# Substitutions in a minibinder against the ATP synthase epsilon chain

The target was the ATP synthase epsilon chain from candidate phyla bacteria.

Target sequence: MHVTLVTLSGTRYDDVAKEVRLATPNGAMVVLPYHEPMTAVTTAGAVIIVDKVGEEEVFASYGGLMEVSENSVRLLLDEADHARDLVEEEIKEALESAIQLKAKAKDQTELTEAQRLIDRHEVRLGVAQLRRKTRR

Starting binder sequence: MFLLKGRSGGVYLLKIDPDKLPEYAERQNVVDAVEVPDDYDRSGVDPDDPPAIWAAAEEFARR

Co-folded model of the target and the binder:
């Protein structure tokens, strides 16, 4: 199955894969080869693309669209951060700062923005903490 | 978690609340489903073979 991951900053993945794991409003989904045509909204979470040899590419995603047709998967995401570019300690610090902003928020606008930052950094933290070498 | 089968025989997995599965299945044209554990191991089944994936999951669920 061919998988293409495109963001506003360009193409982040374009190769053959044997499965894609992602989040949808209906729950976590695993897309397999020869999936029936589908369009689905994606939600915040990890996007995991498993290649033909079993190696995983892991991205933090914050929403977008998935299109499945002709044994191909197209992920159209606003942003995708590759797990290799995420530094766990930096994310923990950013998350702590976002939590303090929420605690100090004085109105609904500040609460909403602080919560968006918390949610974003929680996704990034979860992706940074994924382990690949001993998962089998 | 559920292994879902579409009209063309293609399969995929979805972690969905069982209470919401019937509405989802009608909306997405799912023709059959089998419940599997979240840690269900598919390593012994060819990922390019939807009928084999389905048959293995059905056998697991009957145990």
């Amino acid at each position: 199955m061919h998988v293409t991951l495109v963001t506003l900053s360009g193409t982040r993945y374009d190769d053959v894969a044997k499965e894609v794991r992602l989040a949808t409003p209906n729950g976590a989904m695993v897309v397999l080869p020869y999936h029936e045509p589908m369009t689905a909204v994606t939600t915040a979470g990890a996007v995991i693309i498993v290649d033909k040899v079993g190696e995983e590419e892991v991205f933090a995603s914050y929403g977008g669209l998935m299109e499945v047709s002709e044994n191909s998967v197209r992920l159209l995401l606003d942003e995708a951060d590759h797990a290799r570019d995420l530094v766990e300690e930096e994310i923990k610090e950013a998350l702590e700062s976002a939590i303090q902003l929420k605690a100090k928020a004085k109105d609904q606008t500040e609460l909403t923005e602080a919560q968006r930052l918390i949610d974003r950094h929680e996704v990034r933290l979860g992706v940074a903490q994924l382990r690949r070498k001993t998962r089998r | 978690m559920f292994l879902l089968k579409g009209r063309s025989g293609g399969v995929y997995l979805l972690k969905i609340d069982p209470d919401k599965l019937p509405e989802y299945a009608e909306r997405q044209n799912v023709v059959d489903a089998v419940e599997v554990p979240d840690d269900y191991d598919r390593s012994g089944v060819d990922p390019d073979d939807p009928p084999a994936i389905w048959a293995a999951a059905e056998e697991f669920a009957r145990r």

All structures and outcomes here were computed, and none was checked by experiment.

## 1. p.Leu14Val and p.Lys15Phe

Here's my read on p.Leu14Val with p.Lys15Phe: a predicted loss in affinity against the starting design, which remained the current lead. Leu14, on the binder's second strand, had rested against target Asn26, Gly27 and Met29, whereas the shorter valine only grazed Ala28 and Met29. Binder Phe15 kept the backbone hydrogen bond to target Ala28 and added packing there. I suspect the valine, though neither substitution was tested alone.

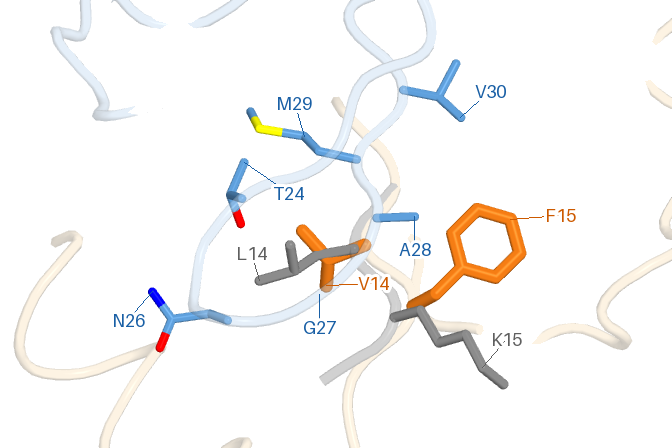
Binder p.Leu14Val and p.Lys15Phe near target Asn26 to Met29, with old side chains gray, new ones orange and target residues blue. Each close-up shows one of several predicted models, with close polar atoms joined by dashes; the text goes by what most predictions agree on, which may be fewer bonds.

## 2. p.Leu13Val

The predicted interaction between the target and the p.Leu13Val variant was essentially unaffected, so the current lead stayed. Like leucine, valine at this strand position lay against target Val30 and hydrogen-bonded to it backbone to backbone. That bond needs no particular side chain, which may explain the tolerance.

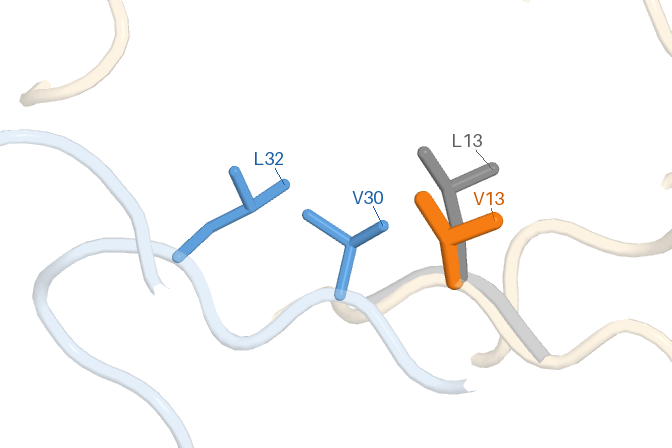
Binder p.Leu13Val beside target Val30 and Leu32.

## 3. p.Ser8Thr and p.Lys15Ala

Carrying p.Ser8Thr and p.Lys15Ala, the modelled complex appeared about as stable as the current lead, and neither loop substitution was kept. Binder Thr8 still touched target Glu36 but lost serine's backbone hydrogen bond to it. Binder Ala15 preserved the backbone bond to target Ala28, suggesting that the lysine side chain was dispensable.

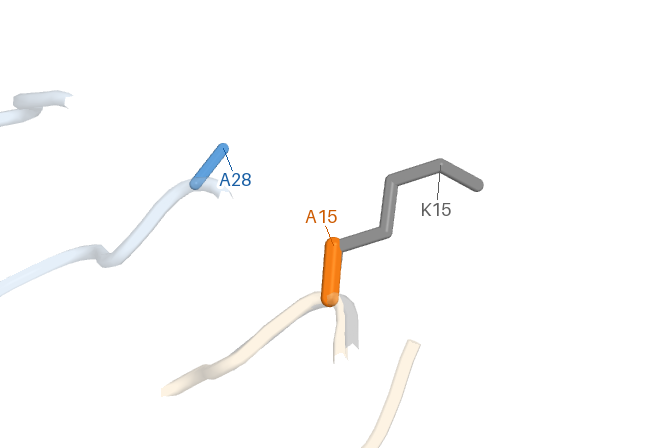
Binder p.Lys15Ala beside target Ala28.

## 4. p.Val11Pro and p.Leu13Phe

When p.Val11Pro and p.Leu13Phe were applied, binding was predicted to persist about unchanged, and the current lead stood. Binder position 11 stayed peripheral, while Phe13 and Ile53 reached target Leu32. Binder Gly10 gained a backbone bond to target Tyr34, but binder Arg7 and Ser8 lost theirs to target Glu36. The gains and losses may have cancelled.

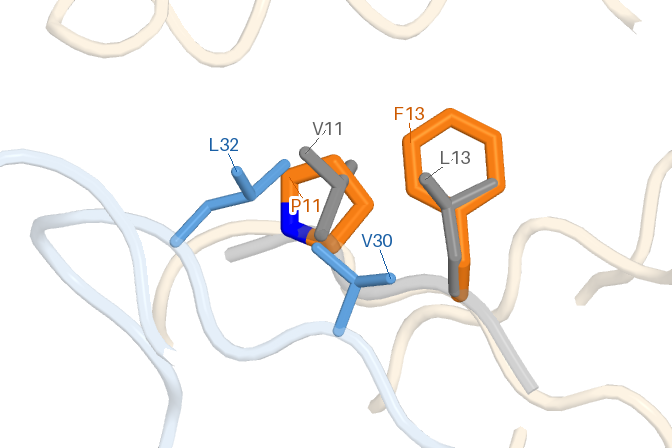
Binder p.Val11Pro and p.Leu13Phe near target Val30 and Leu32.

## 5. p.Tyr24Ala

My read on p.Tyr24Ala: a loss in predicted affinity, so it was dropped. Tyr24, on the binder's first helix, had leaned on target Asn26, which alanine hardly reached. Binder Tyr12 also lost contact with target Met38, so the large ring at position 24 probably supported neighbouring parts of the interface too.

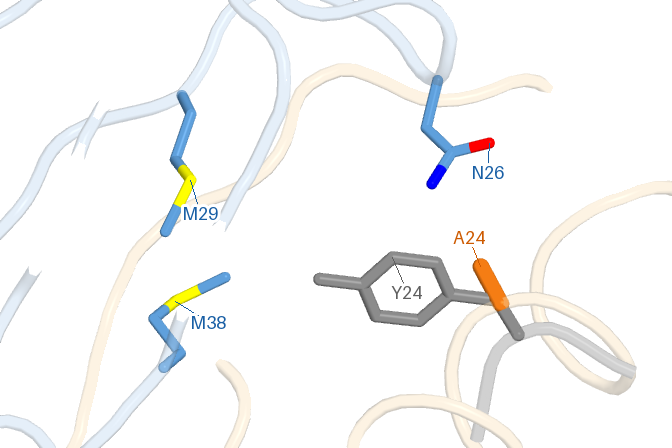
Binder p.Tyr24Ala with target Asn26, Met29 and Met38.

## 6. p.Leu13Phe

The computed interaction with the p.Leu13Phe variant was much the same as with the current lead, which stayed in place. Phenylalanine retained the backbone bond and packing with target Val30 and extended to target Leu32. In this background, the extra hydrophobic contact brought no clear benefit.

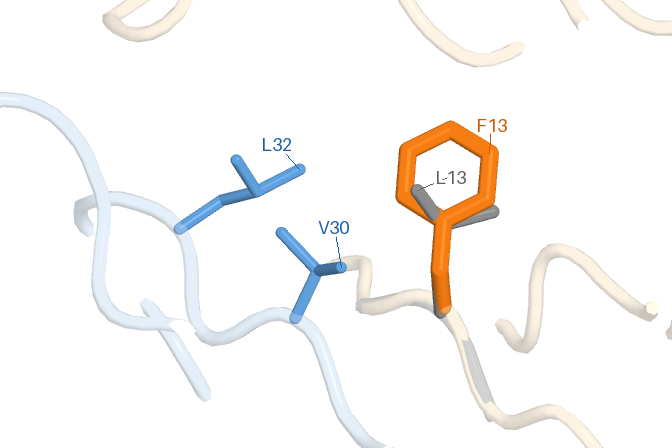
Binder p.Leu13Phe beside target Val30 and Leu32.

## 7. p.Tyr24Phe

With p.Tyr24Phe, the modelled complex looked as stable as the current lead, and the substitution was not adopted. Phenylalanine lacks tyrosine's hydroxyl but still sat against target Asn26. Taken with the alanine candidate, this pointed to the ring as the useful part of binder Tyr24.

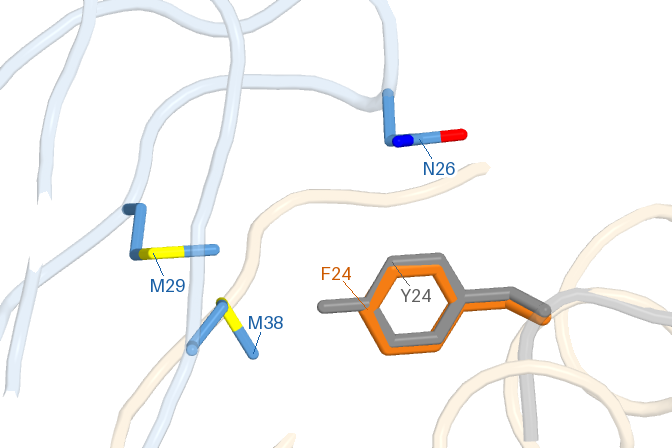
Binder p.Tyr24Phe with target Asn26, Met29 and Met38.

## 8. p.Tyr12Arg

Once p.Tyr12Arg was applied, binding was predicted to strengthen greatly, and this candidate became the current lead. On the binder's second strand, arginine kept tyrosine's contacts with target Met29, His35 and Met38 and added a hydrogen bond to His35. Elsewhere, binder Gly10 gained a backbone bond to target Glu36, and binder Ile53 met target Leu32. A flexible chain may have fitted this site better than a rigid ring, letting the surrounding interface settle.

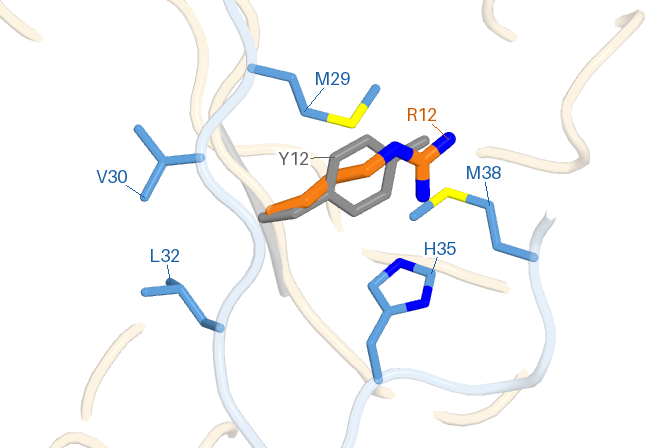
Binder p.Tyr12Arg among target Met29, His35 and Met38.

## 9. p.Pro50Glu

Here's how I read p.Pro50Glu: a large predicted loss in affinity, so it was discarded. Pro50, in the binder's second helix, had lain against target Tyr34, and proline rings often pair well with aromatic faces. Replacing one with a charged chain plausibly spoiled that fit, but the variant could not be placed reliably, leaving its contacts unknown.

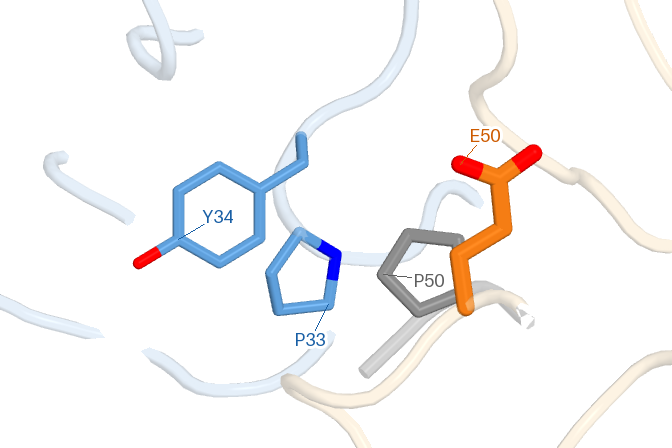
Binder p.Pro50Glu near target Pro33 and Tyr34.

## 10. p.Gly9Lys and p.Lys15Gln

The predicted interaction with the variant bearing p.Gly9Lys and p.Lys15Gln suffered badly, and neither was kept. Binder Lys9 only brushed target Glu36, as glycine had, while binder Gln15 held the backbone bond to target Ala28 and added packing. These contacts did not explain the drop.

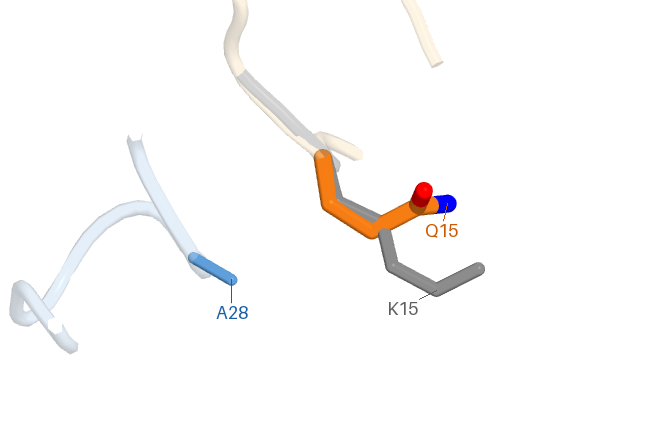
Binder p.Lys15Gln beside target Ala28.

## 11. p.Val11Ala and p.Ile16Leu

Carrying p.Val11Ala and p.Ile16Leu, the modelled complex appeared far less stable than the current lead, so both were dropped. Binder strand position 11 remained marginal to target Leu32 and His35. In the binder's loops, Leu16 gained contact with target Asn26, and Pro47 with target Pro33. Nothing in those changes accounted for the loss.

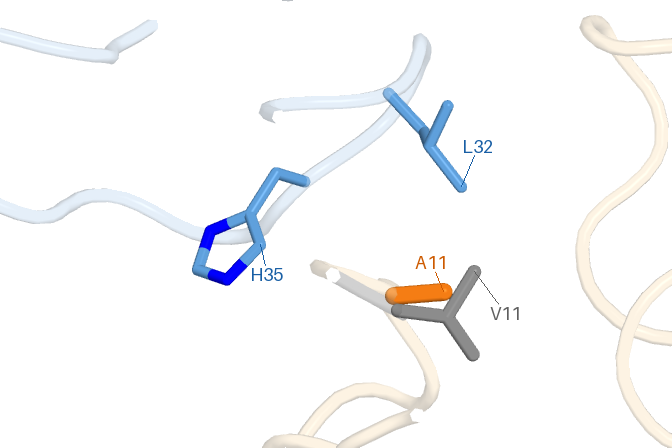
Binder p.Val11Ala near target Leu32 and His35.

## 12. p.Arg12Leu and p.Tyr24Val

When p.Arg12Leu and p.Tyr24Val were applied, binding was expected to weaken sharply, and the current lead held. Binder Leu12 still contacted target Met29, His35 and Met38 but could not supply the hydrogen bond to His35. Binder Val24 still met target Asn26, though without a ring. Either shortened side chain could have been responsible.

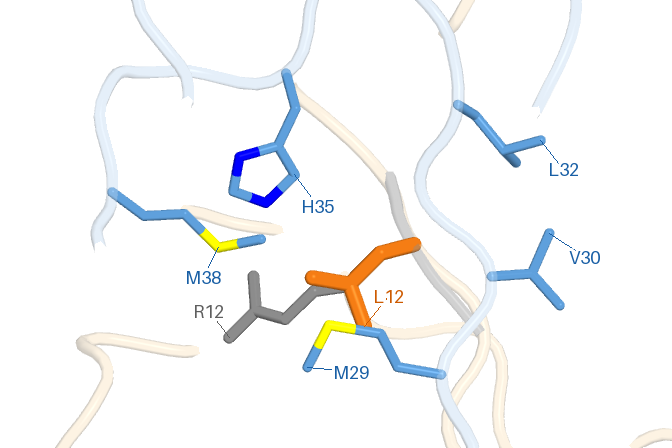
Binder p.Arg12Leu among target Met29, His35 and Met38.

## 13. p.Arg12Met and p.Leu13Phe

My read on p.Arg12Met with p.Leu13Phe: a predicted gain in affinity, and both were carried forward as the current lead. Binder Met12 lay against target Met29 and His35, giving up the His35 hydrogen bond and the Met38 contact. Binder Phe13 kept its hold on target Val30 and added Leu32.

Arginine's hydrogen bond therefore seemed unnecessary, and a long, unbranched chain may have been what mattered. Phe13 had been neutral next to Tyr12 in the binder, but Met12 was never tested alone, so the credit belonged to the pair.

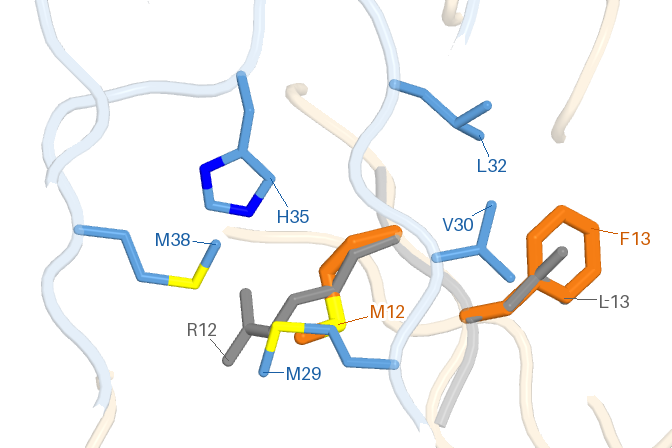
Binder p.Arg12Met and p.Leu13Phe with target Met29, Val30, Leu32, His35 and Met38.

## 14. p.Lys15Glu and p.Tyr24Leu

The computed interaction with the variant combining p.Lys15Glu and p.Tyr24Leu suffered heavily, and it was set aside. Binder Glu15 kept the backbone bond to target Ala28. However, binder Leu24 scarcely reached target Asn26, and binder Leu14 came away from target Asn26 and Gly27. That fitted a supporting role for the lost ring, although the charge reversal could also have contributed.

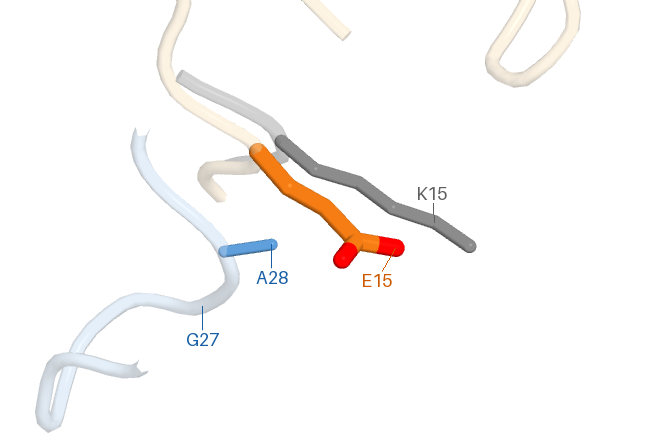
Binder p.Lys15Glu near target Gly27 and Ala28.

## 15. p.Phe13Pro and p.Arg42Lys

With p.Phe13Pro and p.Arg42Lys, the predicted complex looked far less stable than the current lead, and neither was kept. No trustworthy binding arrangement emerged. Binder Phe13 had paired with the backbone of target Val30, and proline, lacking an amide hydrogen, tends to disrupt strand pairing. Binder loop residue Arg42 had formed a salt bridge with target Glu19, which the shorter lysine may not have reproduced.

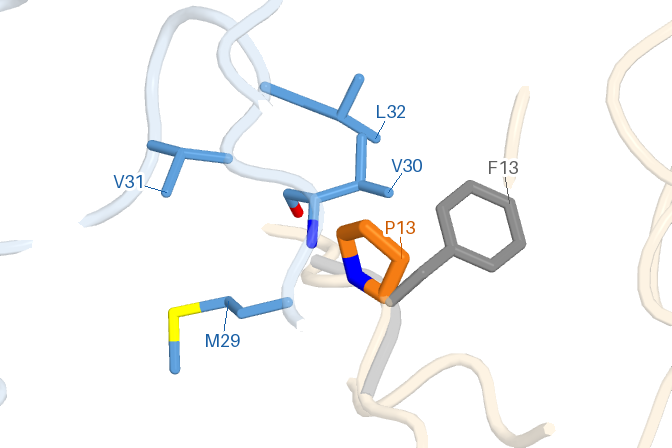
Binder p.Phe13Pro, laid onto the earlier design's pose, near target Met29 to Leu32.

## 16. p.Arg7Phe and p.Leu14Tyr

After p.Arg7Phe and p.Leu14Tyr were applied, binding was predicted to weaken greatly, so the current lead stayed. Binder Phe7 retained the loop's backbone bond to target Glu36. Binder Tyr14 hydrogen-bonded to target Thr24 and covered Gly27, Ala28 and Met29, but binder positions 14 and 24 both lost their packing with target Asn26. The bulkier Tyr14 may have crowded this patch, though it was not tested separately.

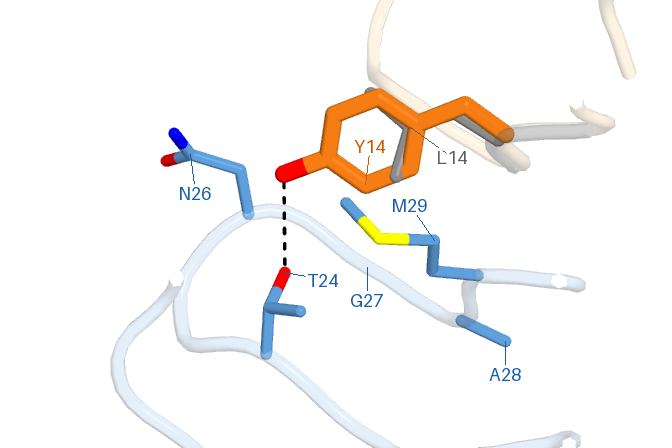
Binder p.Leu14Tyr with target Thr24 and Asn26 to Met29.

## 17. p.Lys15Ala and p.Asp48Trp

Here's my read on p.Lys15Ala with p.Asp48Trp: no real difference in predicted affinity, and neither was adopted. Binder Ala15 kept the backbone bond to target Ala28. Binder loop residue Asp48 had touched target Tyr34 and formed a salt bridge with Lys52, whereas tryptophan spread across target Lys18, Pro33, Tyr34 and Lys52. Broader packing may have offset the lost charge pair.

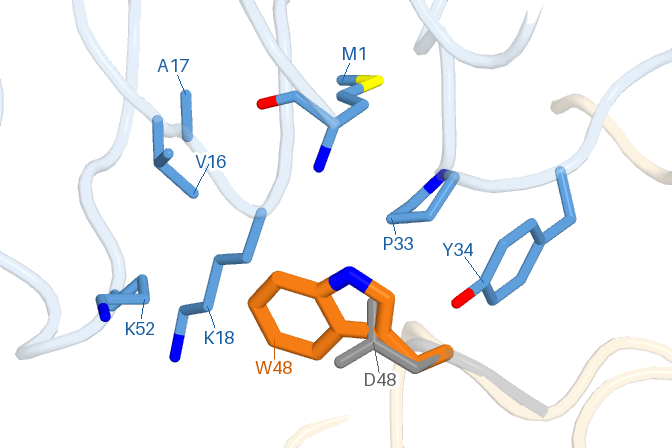
Binder p.Asp48Trp among target Lys18, Pro33, Tyr34 and Lys52.

## 18. p.Gly9Gln

The predicted interaction between the target and the p.Gly9Gln variant suffered severely, and the current lead stood. Glycine had skimmed target Glu36, but glutamine found no consistent partner, and binder Gly10 lost its backbone bond to that glutamate. Glycine may have allowed a backbone shape that other residues resist, which would also fit the earlier candidate with lysine here.

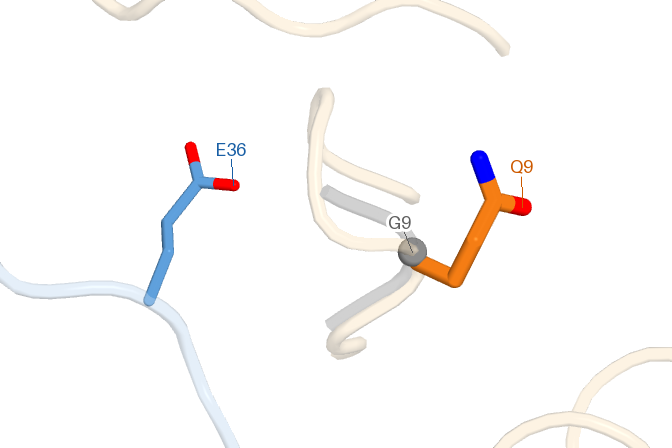
Binder p.Gly9Gln near target Glu36.

## 19. p.Lys15His and p.Tyr24Ser

Carrying p.Lys15His and p.Tyr24Ser, the modelled complex appeared far less stable than the current lead, and both were dropped. Its placement was too uncertain to assign contacts. Previously, binder Lys15 had bonded to the backbone of target Ala28, and binder Tyr24 had rested on target Asn26. Losing the ring was a plausible cause, but I could not exclude the histidine.

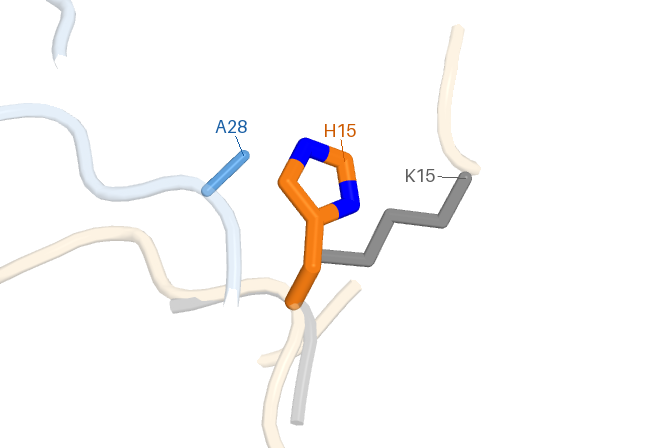
Binder p.Lys15His, laid onto the earlier design's pose, beside target Ala28.

## What this target wants from a binder

The best design overall was candidate 13, which differed from the start by p.Tyr12Met and p.Leu13Phe. It was predicted to bind far better than the start, with a confidently modelled interface.

Final binder sequence: MFLLKGRSGGVMFLKIDPDKLPEYAERQNVVDAVEVPDDYDRSGVDPDDPPAIWAAAEEFARR

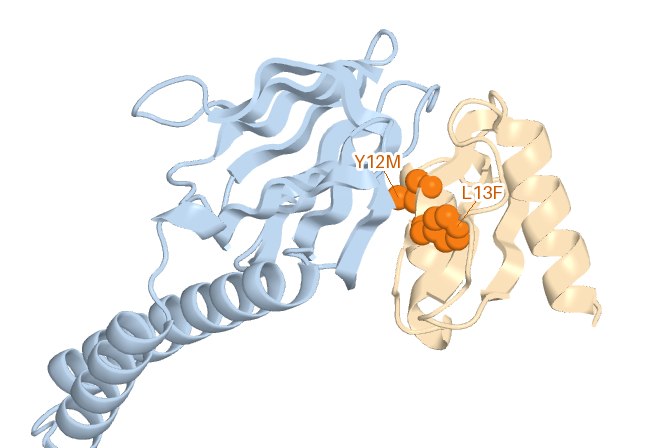
The whole final complex, with the target pale blue, the binder pale orange and the substituted binder side chains Met12 and Phe13 as orange spheres.

The predictions favored a binder anchored through its backbone, with positions 13 and 15 bonded to target Val30 and Ala28, and positions 7, 8 and 10 to target Glu36. The clearest gain came at binder position 12, facing target Met29 and His35, where a long, flexible side chain did best: arginine, or methionine together with Phe13.

Binder position 13 accepted leucine, valine or phenylalanine, and position 15 tolerated alanine. Around target Asn26, the predictions favored binder Leu14 and an aromatic ring at 24. They also favored keeping binder Gly9, and Pro50 against target Tyr34.

The binder substitutions to avoid, each disfavored on its own, were glutamine at 9, alanine at 24 and glutamate at 50. Lysine at 9, proline at 13, valine or tyrosine at 14 and other nonaromatic residues at 24 also looked risky, as did Ala11 with Leu16, though that evidence came only from paired substitutions.